An arginine on a helix of the target, a TfoX/Sxy family protein, stood out at this site: the starting minibinder both packed against it and hydrogen-bonded to it. Beside it lay a patch of leucines and, further along, several glutamates.

Target sequence: MTDPESISDLKSLGPKSQEMLARAGIRSVEQLRKLGSVSAYVLARRANPKASLNLLWALESALSGEPWQEVARTHRSSLLLALEERERDGAPPEFGVADDGNVRVQAAR

Starting binder sequence: SNPNSIPSEKDYERLLKEAFKELQEVLRKGSSKVSKKEAKSYKDDFIKMFNYYKKKKMPIYRARRVLNDYIDSVKDQLQ

Predicted complex (target, then binder):
């Protein structure tokens, strides 16, 4: 039993984290592995605006097998750099979208 | 400075001074919840991240964002 199949089998992901992933449409370990920790966190944050960076550490921990405390201590900078790059590439459309539309409707609400 | 200009060494020095001071304050306020080893690890990791960004000559606004995210994540962890 070396490869878990269900999100619930991942030691670093408690019930709250699993709920956040489910709300983001992430339902399997296969999906999580294909996304990677950073992309999965971005999706989860969209569905759960109050998600903290603790989720990012937990996601990386689940994928790498390292304890989440070690992830947060030793991989914090590399994960945050990757997150910044991901968010820059997927920036919200409030500038540069909807040339005719009311893009403000999405941002101003 | 101009947001599209190439950052100077002085720009990076100012950024590091301001951001590292803030990190040190967060670690000081959280000293009951962080060991000396952990605090050193946060500081070393922070400096490595800054030096990486500086070597890549990344814009100050991007570097500041990542450094602030780092500081905030440490602060949240120590609360």
């Amino acid at each position: 039993m070396t490869d878990p199949e269900s999100i619930s089998d991942l030691k670093s992901l408690g019930p709250k984290s699993q709920e956040m992933l489910a709300r983001a449409g992430i339902r399997s370990v296969e999906q999580l592995r294909k996304l990677g920790s950073v992309s999965a966190y971005v999706l989860a944050r969209r569905a759960n605006p109050k998600a903290s960076l603790n989720l990012l550490w937990a996601l990386e921990s689940a994928l790498s097998g390292e304890p989440w405390q070690e992830v947060a201590r030793t991989h914090r900078s590399s994960l945050l750099l990757a997150l910044e790059e991901r968010e820059r590439d997927g920036a919200p459309p409030e500038f540069g979208v909807a040339d005719d539309g009311n893009v403000r409707v999405q941002a101003a609400r | 400075s101009n947001p599209n200009s190439i950052p100077s060494e002085k720009d990076y020095e100012r950024l590091l001074k301001e951001a590292f001071k803030e990190l040190q304050e967060v670690l000081r306020k959280g000293s009951s919840k962080v060991s000396k080893k952990e605090a050193k690890s946060y500081k070393d990791d922070f400096i490595k991240m800054f030096n990486y960004y500086k070597k890549k000559k990344m814009p100050i606004y991007r570097a500041r964002r990542v450094l602030n995210d780092y500081i905030d994540s440490v602060k949240d962890q120590l609360q």

The binder's third helix ran past that arginine, Arg76, and the target's Leu80 and Glu84, while its second helix met the target's Ser77 and Leu81. All structures and outcomes here were predicted by a model, not measured, and real binding may differ.

## Variant 1: Tyr70Ser + Gln77Ile

On the binder's third helix, Tyr70 rested against target Arg76, Ser77 and Leu80, and Gln77 hydrogen-bonded to Arg76. Compared with the start, the double variant ranked lower for predicted binding. It could not be placed reliably, and neither mutation could be blamed alone.

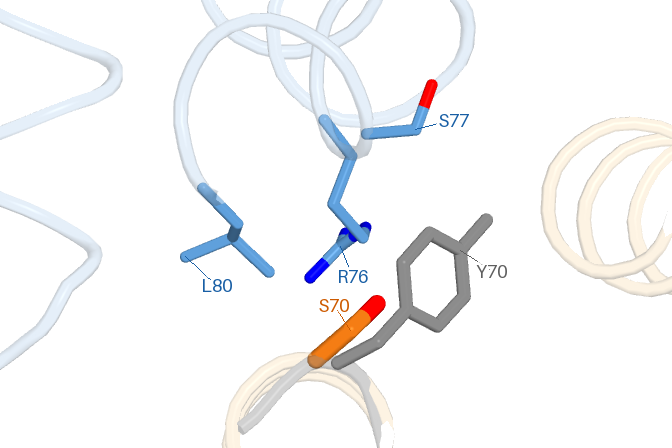
Tyr70Ser overlaid on the earlier pose, with the old side chain gray, the new one orange, and target Arg76, Ser77 and Leu80 blue. Each close-up shows one of several predicted models, with close polar atoms joined by dashes; a bond that most other predictions lack is treated as absent in the text.

## Variant 2: Tyr70Phe

This mutation removed only the hydroxyl from the same tyrosine. Built from the starting design, the variant was predicted to be the weaker binder. Its pose was uncertain, and the tyrosine had shown no hydrogen bond to the target that would explain the loss.

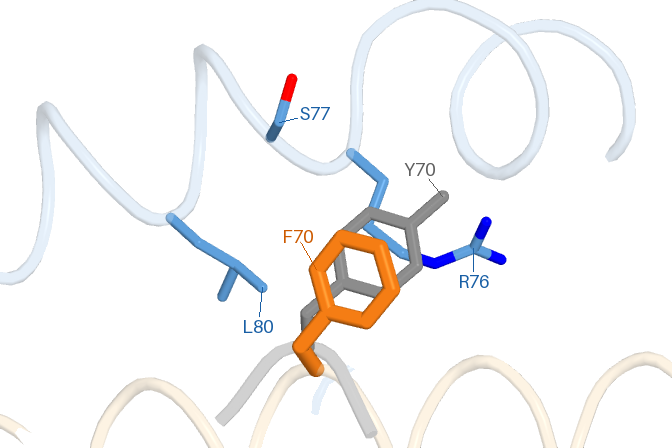
Tyr70Phe beside target Arg76, Ser77 and Leu80.

## Variant 3: Ser73Ile

The binder's Ser73, a turn further along, touched target Leu53 and hydrogen-bonded to Arg76. With Ser73Ile, affinity was expected to decrease. No dependable pose emerged, but isoleucine lacks the hydroxyl and may have been too bulky.

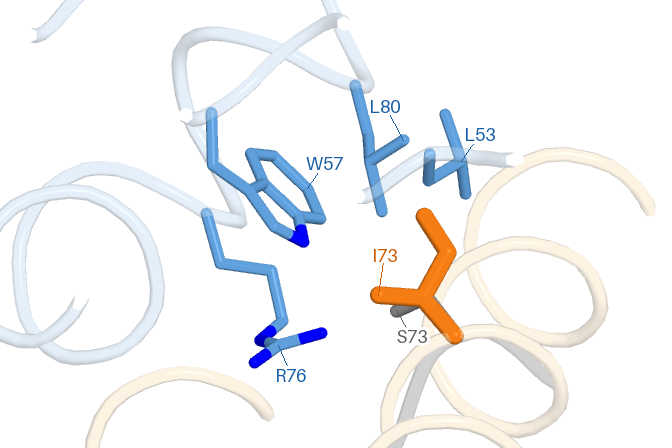
Ser73Ile overlaid on the earlier pose, with target Leu53, Trp57, Arg76 and Leu80.

## Variant 4: Gln77Arg

Arginine replaced the binder glutamine that hydrogen-bonded to target Arg76. Against the start, this variant ranked lower for modelled binding. Its contacts were unresolved, though repulsion between the two arginines was a plausible cause.

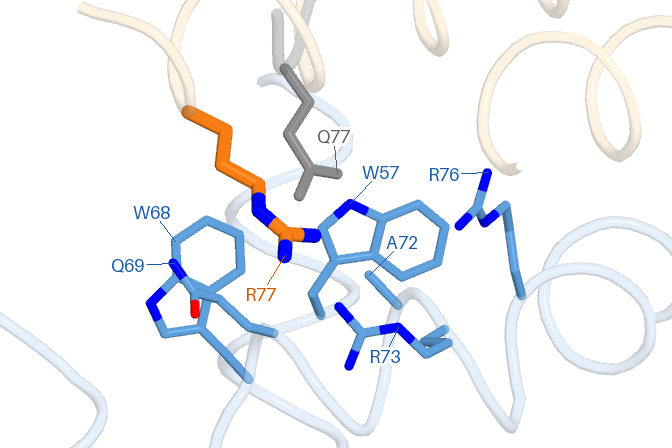
Gln77Arg among target residues including Trp57, Arg73 and Arg76.

## Variant 5: Ser41Gly

Ser41, on the binder's second helix, only grazed target Arg73. The glycine variant was predicted to bind about as well as the start and was not kept. It lacked a reliable pose, but so marginal a contact probably contributed little.

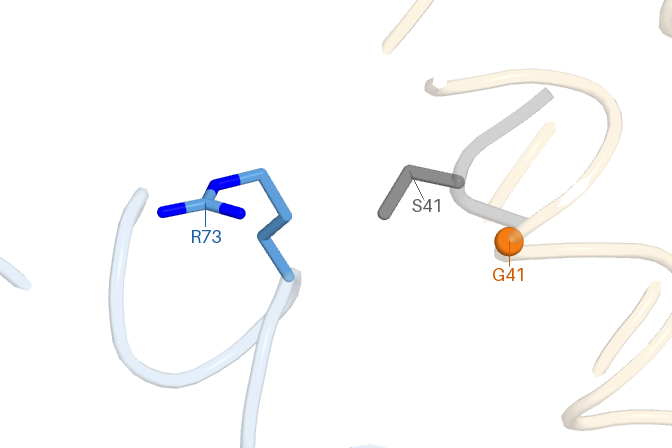
Ser41Gly near target Arg73.

## Variant 6: Val66Leu

Val66, on the binder's third helix, nestled against target Leu80, Leu81 and Glu84. With leucine there, computed affinity fell. The model could not settle on a placement; perhaps the longer side chain did not fit.

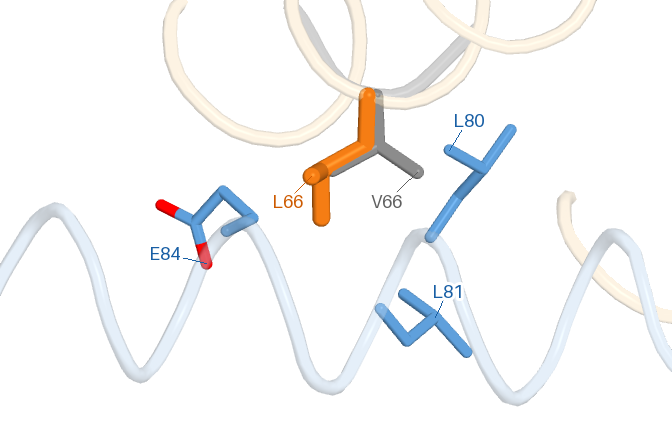
Val66Leu overlaid on the earlier pose, with target Leu80, Leu81 and Glu84.

## Variant 7: Ser73Trp

Tryptophan replaced the small binder serine next to target Leu53 and Arg76. Set against the start, the variant ranked lower for predicted binding. Its geometry was uncertain, but like isoleucine, tryptophan added bulk and removed the hydroxyl, either of which could have hurt.

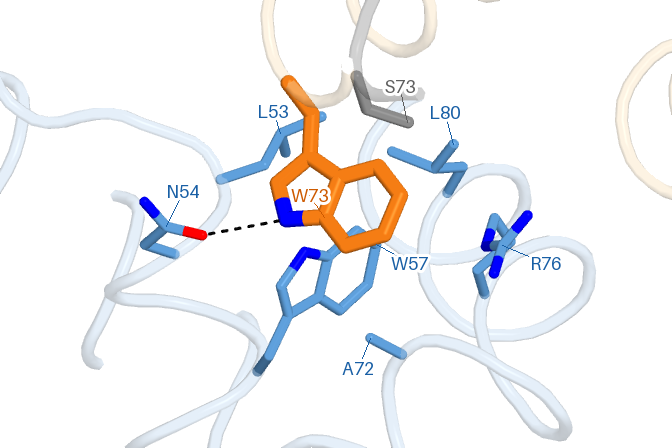
Ser73Trp among target residues including Leu53, Trp57 and Arg76.

## Variant 8: Val66Met + Ser73Trp

The same tryptophan was paired with methionine in place of the binder valine facing target Leu80, Leu81 and Glu84. Made from the starting design, this variant was the weaker binder in the prediction. No trustworthy pose was found, and since Ser73Trp had lost ground alone, methionine's effect remained unknown.

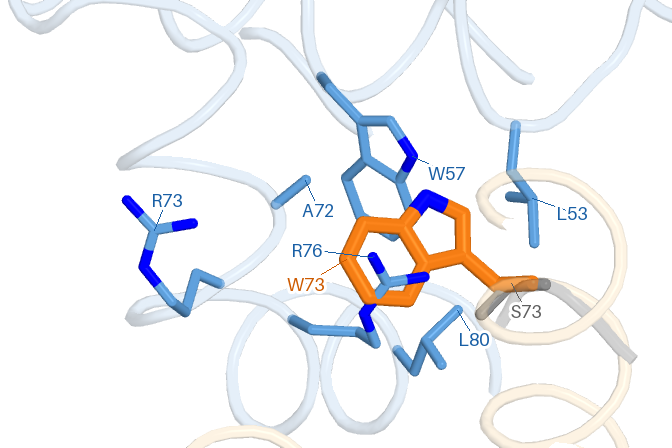
Ser73Trp overlaid on the earlier pose, with target residues including Leu53, Trp57 and Arg76.

## Variant 9: Asp69Arg

Asp69, on the binder's third helix, lay against target Leu80. With Asp69Arg, affinity was expected to increase greatly, making this the best design so far.

The arginine packed along target Leu80 and Leu83 and formed a salt bridge with Glu87. Its shape probably suited the spot, with a long hydrocarbon stem to cover the leucines and a positive tip to reach the glutamate. Nearby, binder Ser73 gained a backbone hydrogen bond to target Arg76 and lost contact with Leu53.

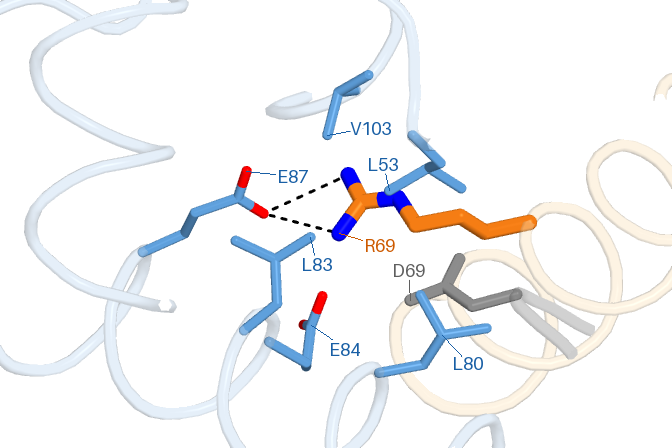
Asp69Arg with target residues including Leu80, Leu83 and Glu87.

## Variant 10: Met49Leu + Gln77Glu

Met49, on the binder's second helix, touched target Ser77 and Leu81, while binder Gln77 hydrogen-bonded to target Arg76. Benchmarked against the best design so far, the pair ranked higher for predicted binding, and both mutations were carried forward.

Leu49 kept the methionine's partners, and Glu77 made a salt bridge with target Arg76. Charge pairing would fit the opposite result with Gln77Arg, but neither mutation was tested alone, so the credit could not be divided.

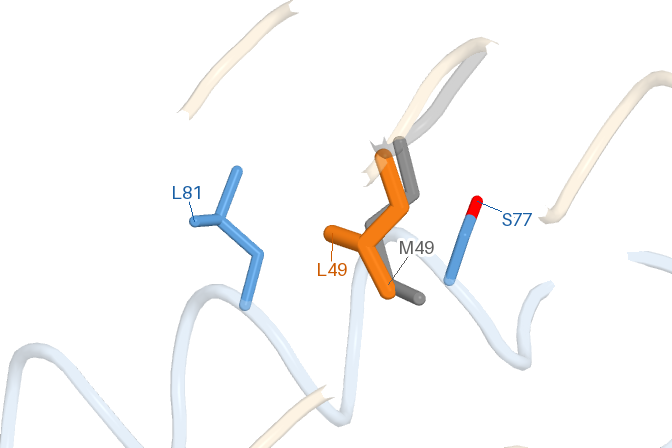
Met49Leu beside target Ser77 and Leu81.

## Variant 11: Tyr42Lys + Tyr70Gln

Tyr42, on the binder's second helix, merely brushed target Arg76, whereas binder Tyr70 leaned on Arg76, Ser77 and Leu80. Built from the best design so far, the variant was predicted to be a far weaker binder. It had no reliable pose. Losing Tyr70 was a likely cause, given Tyr70Phe, though a lysine near target Arg76 may also have mattered.

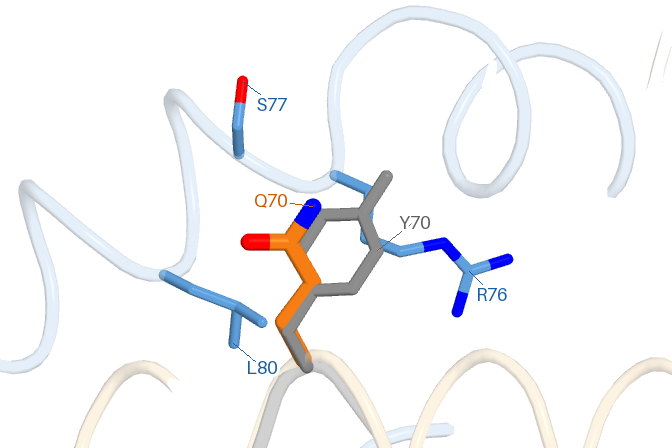
Tyr70Gln overlaid on the earlier pose, with target Arg76, Ser77 and Leu80.

## Variant 12: Tyr53Met

Tyr53, on the binder's second helix, touched target Leu81 and by now also hydrogen-bonded to Glu84. With methionine there, modelled affinity rose, and the mutation was kept.

Met53 retained the Leu81 contact without the hydrogen bond. Binder Val66 also lost touch with target Leu80, and binder Tyr70 with target Ser77. A flexible nonpolar side chain may have fitted the leucine better, but the contacts alone did not explain the gain.

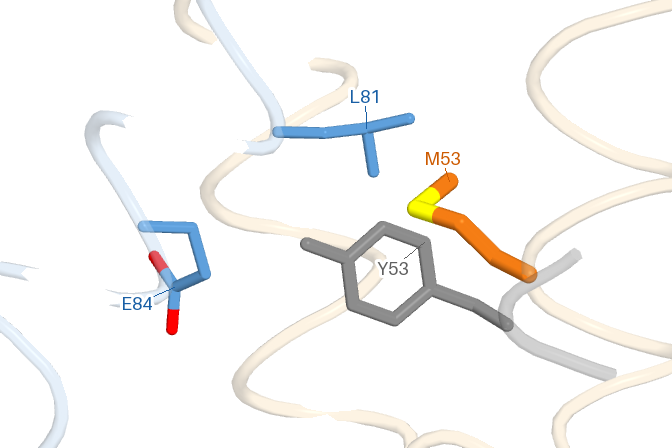
Tyr53Met beside target Leu81 and Glu84.

## Variant 13: Leu49Thr

Smaller, polar threonine replaced the binder leucine lying against target Ser77 and Leu81. Beside the best design so far, this variant ranked about equally for predicted binding and was not kept.

In a shifted pose, Thr49 held both contacts and hydrogen-bonded to target Ser77. Binder Tyr70 touched that serine again, while binder Asp45 lost its hydrogen bond to it, so the changes may have cancelled out.

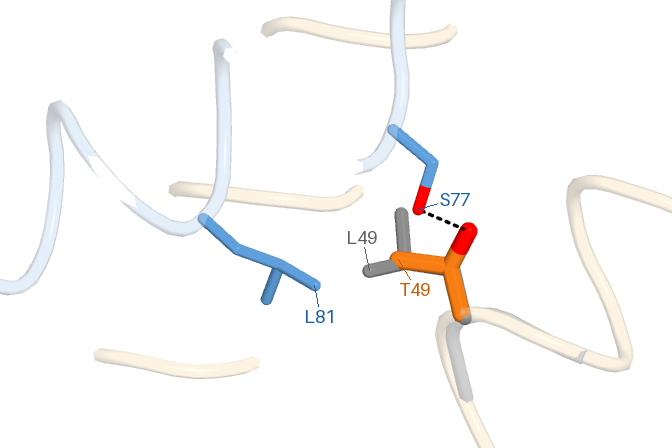
Leu49Thr with target Ser77 and Leu81, the earlier binder overlaid on the new pose.

## Variant 14: Arg69Asp

This reversal removed the binder arginine spanning target Leu80, Leu83 and Glu87. Derived from the best design so far, the variant was modelled as the weaker binder. The pose moved, and Asp69 touched target Leu53 and Leu80. Losing the salt bridge and the Leu83 contact probably accounted for the drop.

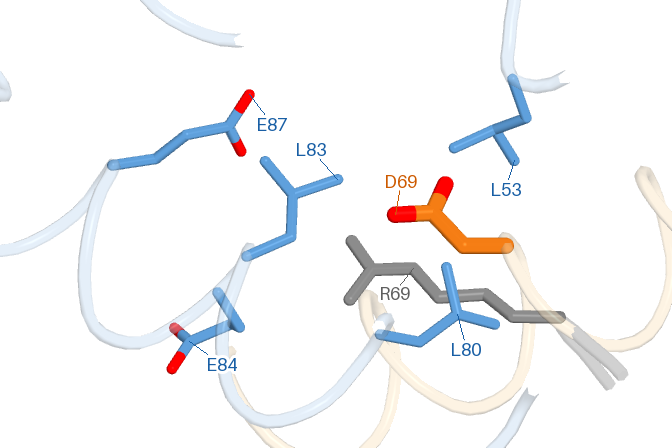
Arg69Asp with target Leu53, Leu80, Leu83, Glu84 and Glu87.

## Variant 15: Asp45His + Tyr70Arg

Asp45, on the binder's second helix, hydrogen-bonded to target Ser77, and binder Tyr70 rested on target Arg76 and Leu80. With both mutated, affinity was expected to decrease sharply. The complex could not be modelled with confidence. A positive charge in place of the ring beside Arg76 may have been costly, but histidine's share was unknown.

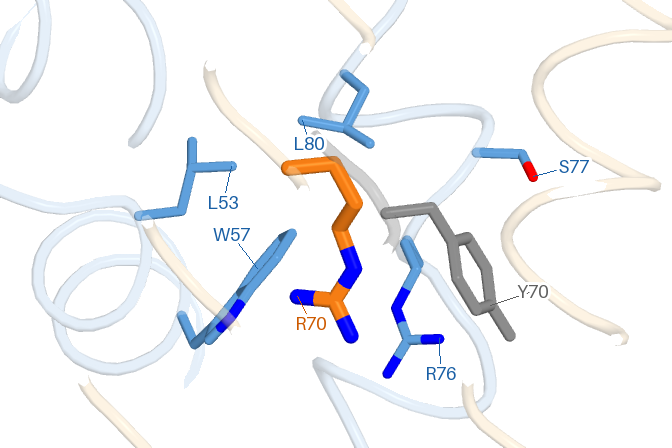
Tyr70Arg among target residues including Arg76, Ser77 and Leu80.

## Variant 16: Gly30Ala

Gly30, on the binder's first helix, had no consistent contact with the target. Against the best design so far, the alanine variant ranked about equally for computed binding and was not kept. The pose shifted, but alanine found no lasting partner either, which probably explained the tie.

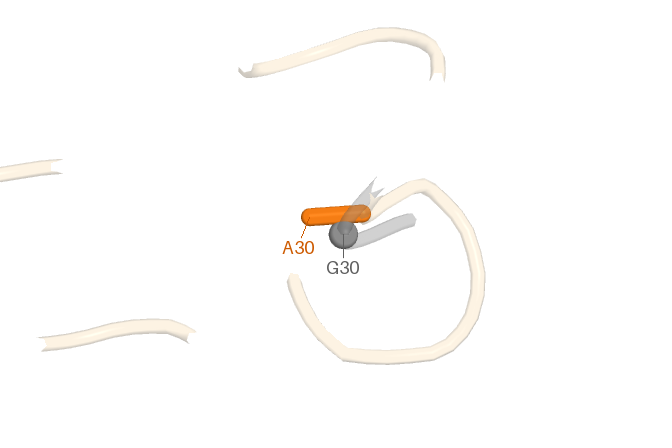
Gly30Ala, with no target residue near enough to show.

## The best design and what the target favors

Variant 12 was the best overall, carrying Met49Leu + Tyr53Met + Asp69Arg + Gln77Glu. It ranked far above the start for predicted binding, and its interface was modelled confidently.

Final binder sequence: SNPNSIPSEKDYERLLKEAFKELQEVLRKGSSKVSKKEAKSYKDDFIKLFNYMKKKKMPIYRARRVLNRYIDSVKDELQ

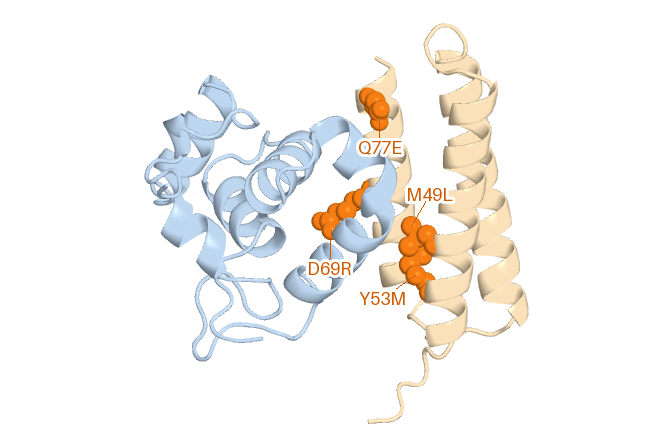
The final complex, with the target pale blue, the binder pale orange, and side chains changed from the start as orange spheres.

The predictions favored a nonpolar center flanked by complementary charges. In the center, binder Leu49, Tyr52 and Met53 covered target Leu81, with threonine tolerated at position 49, and binder Asp45 hydrogen-bonded to target Ser77. At the acidic end, the predictions preferred a long, positive Arg69 reaching target Glu87. Binder Arg62 and Arg65 also paired with target Glu84, though neither was varied. Around target Arg76, the favored binder residues were tyrosine at 70, a small serine at 73 and, as tested alongside Leu49, a negative glutamate at 77.

The binder changes that the predictions argued against were replacing Tyr70, even with phenylalanine, enlarging Val66 or Ser73, and placing aspartate at 69 or arginine at 77, where each would face a target residue of like charge.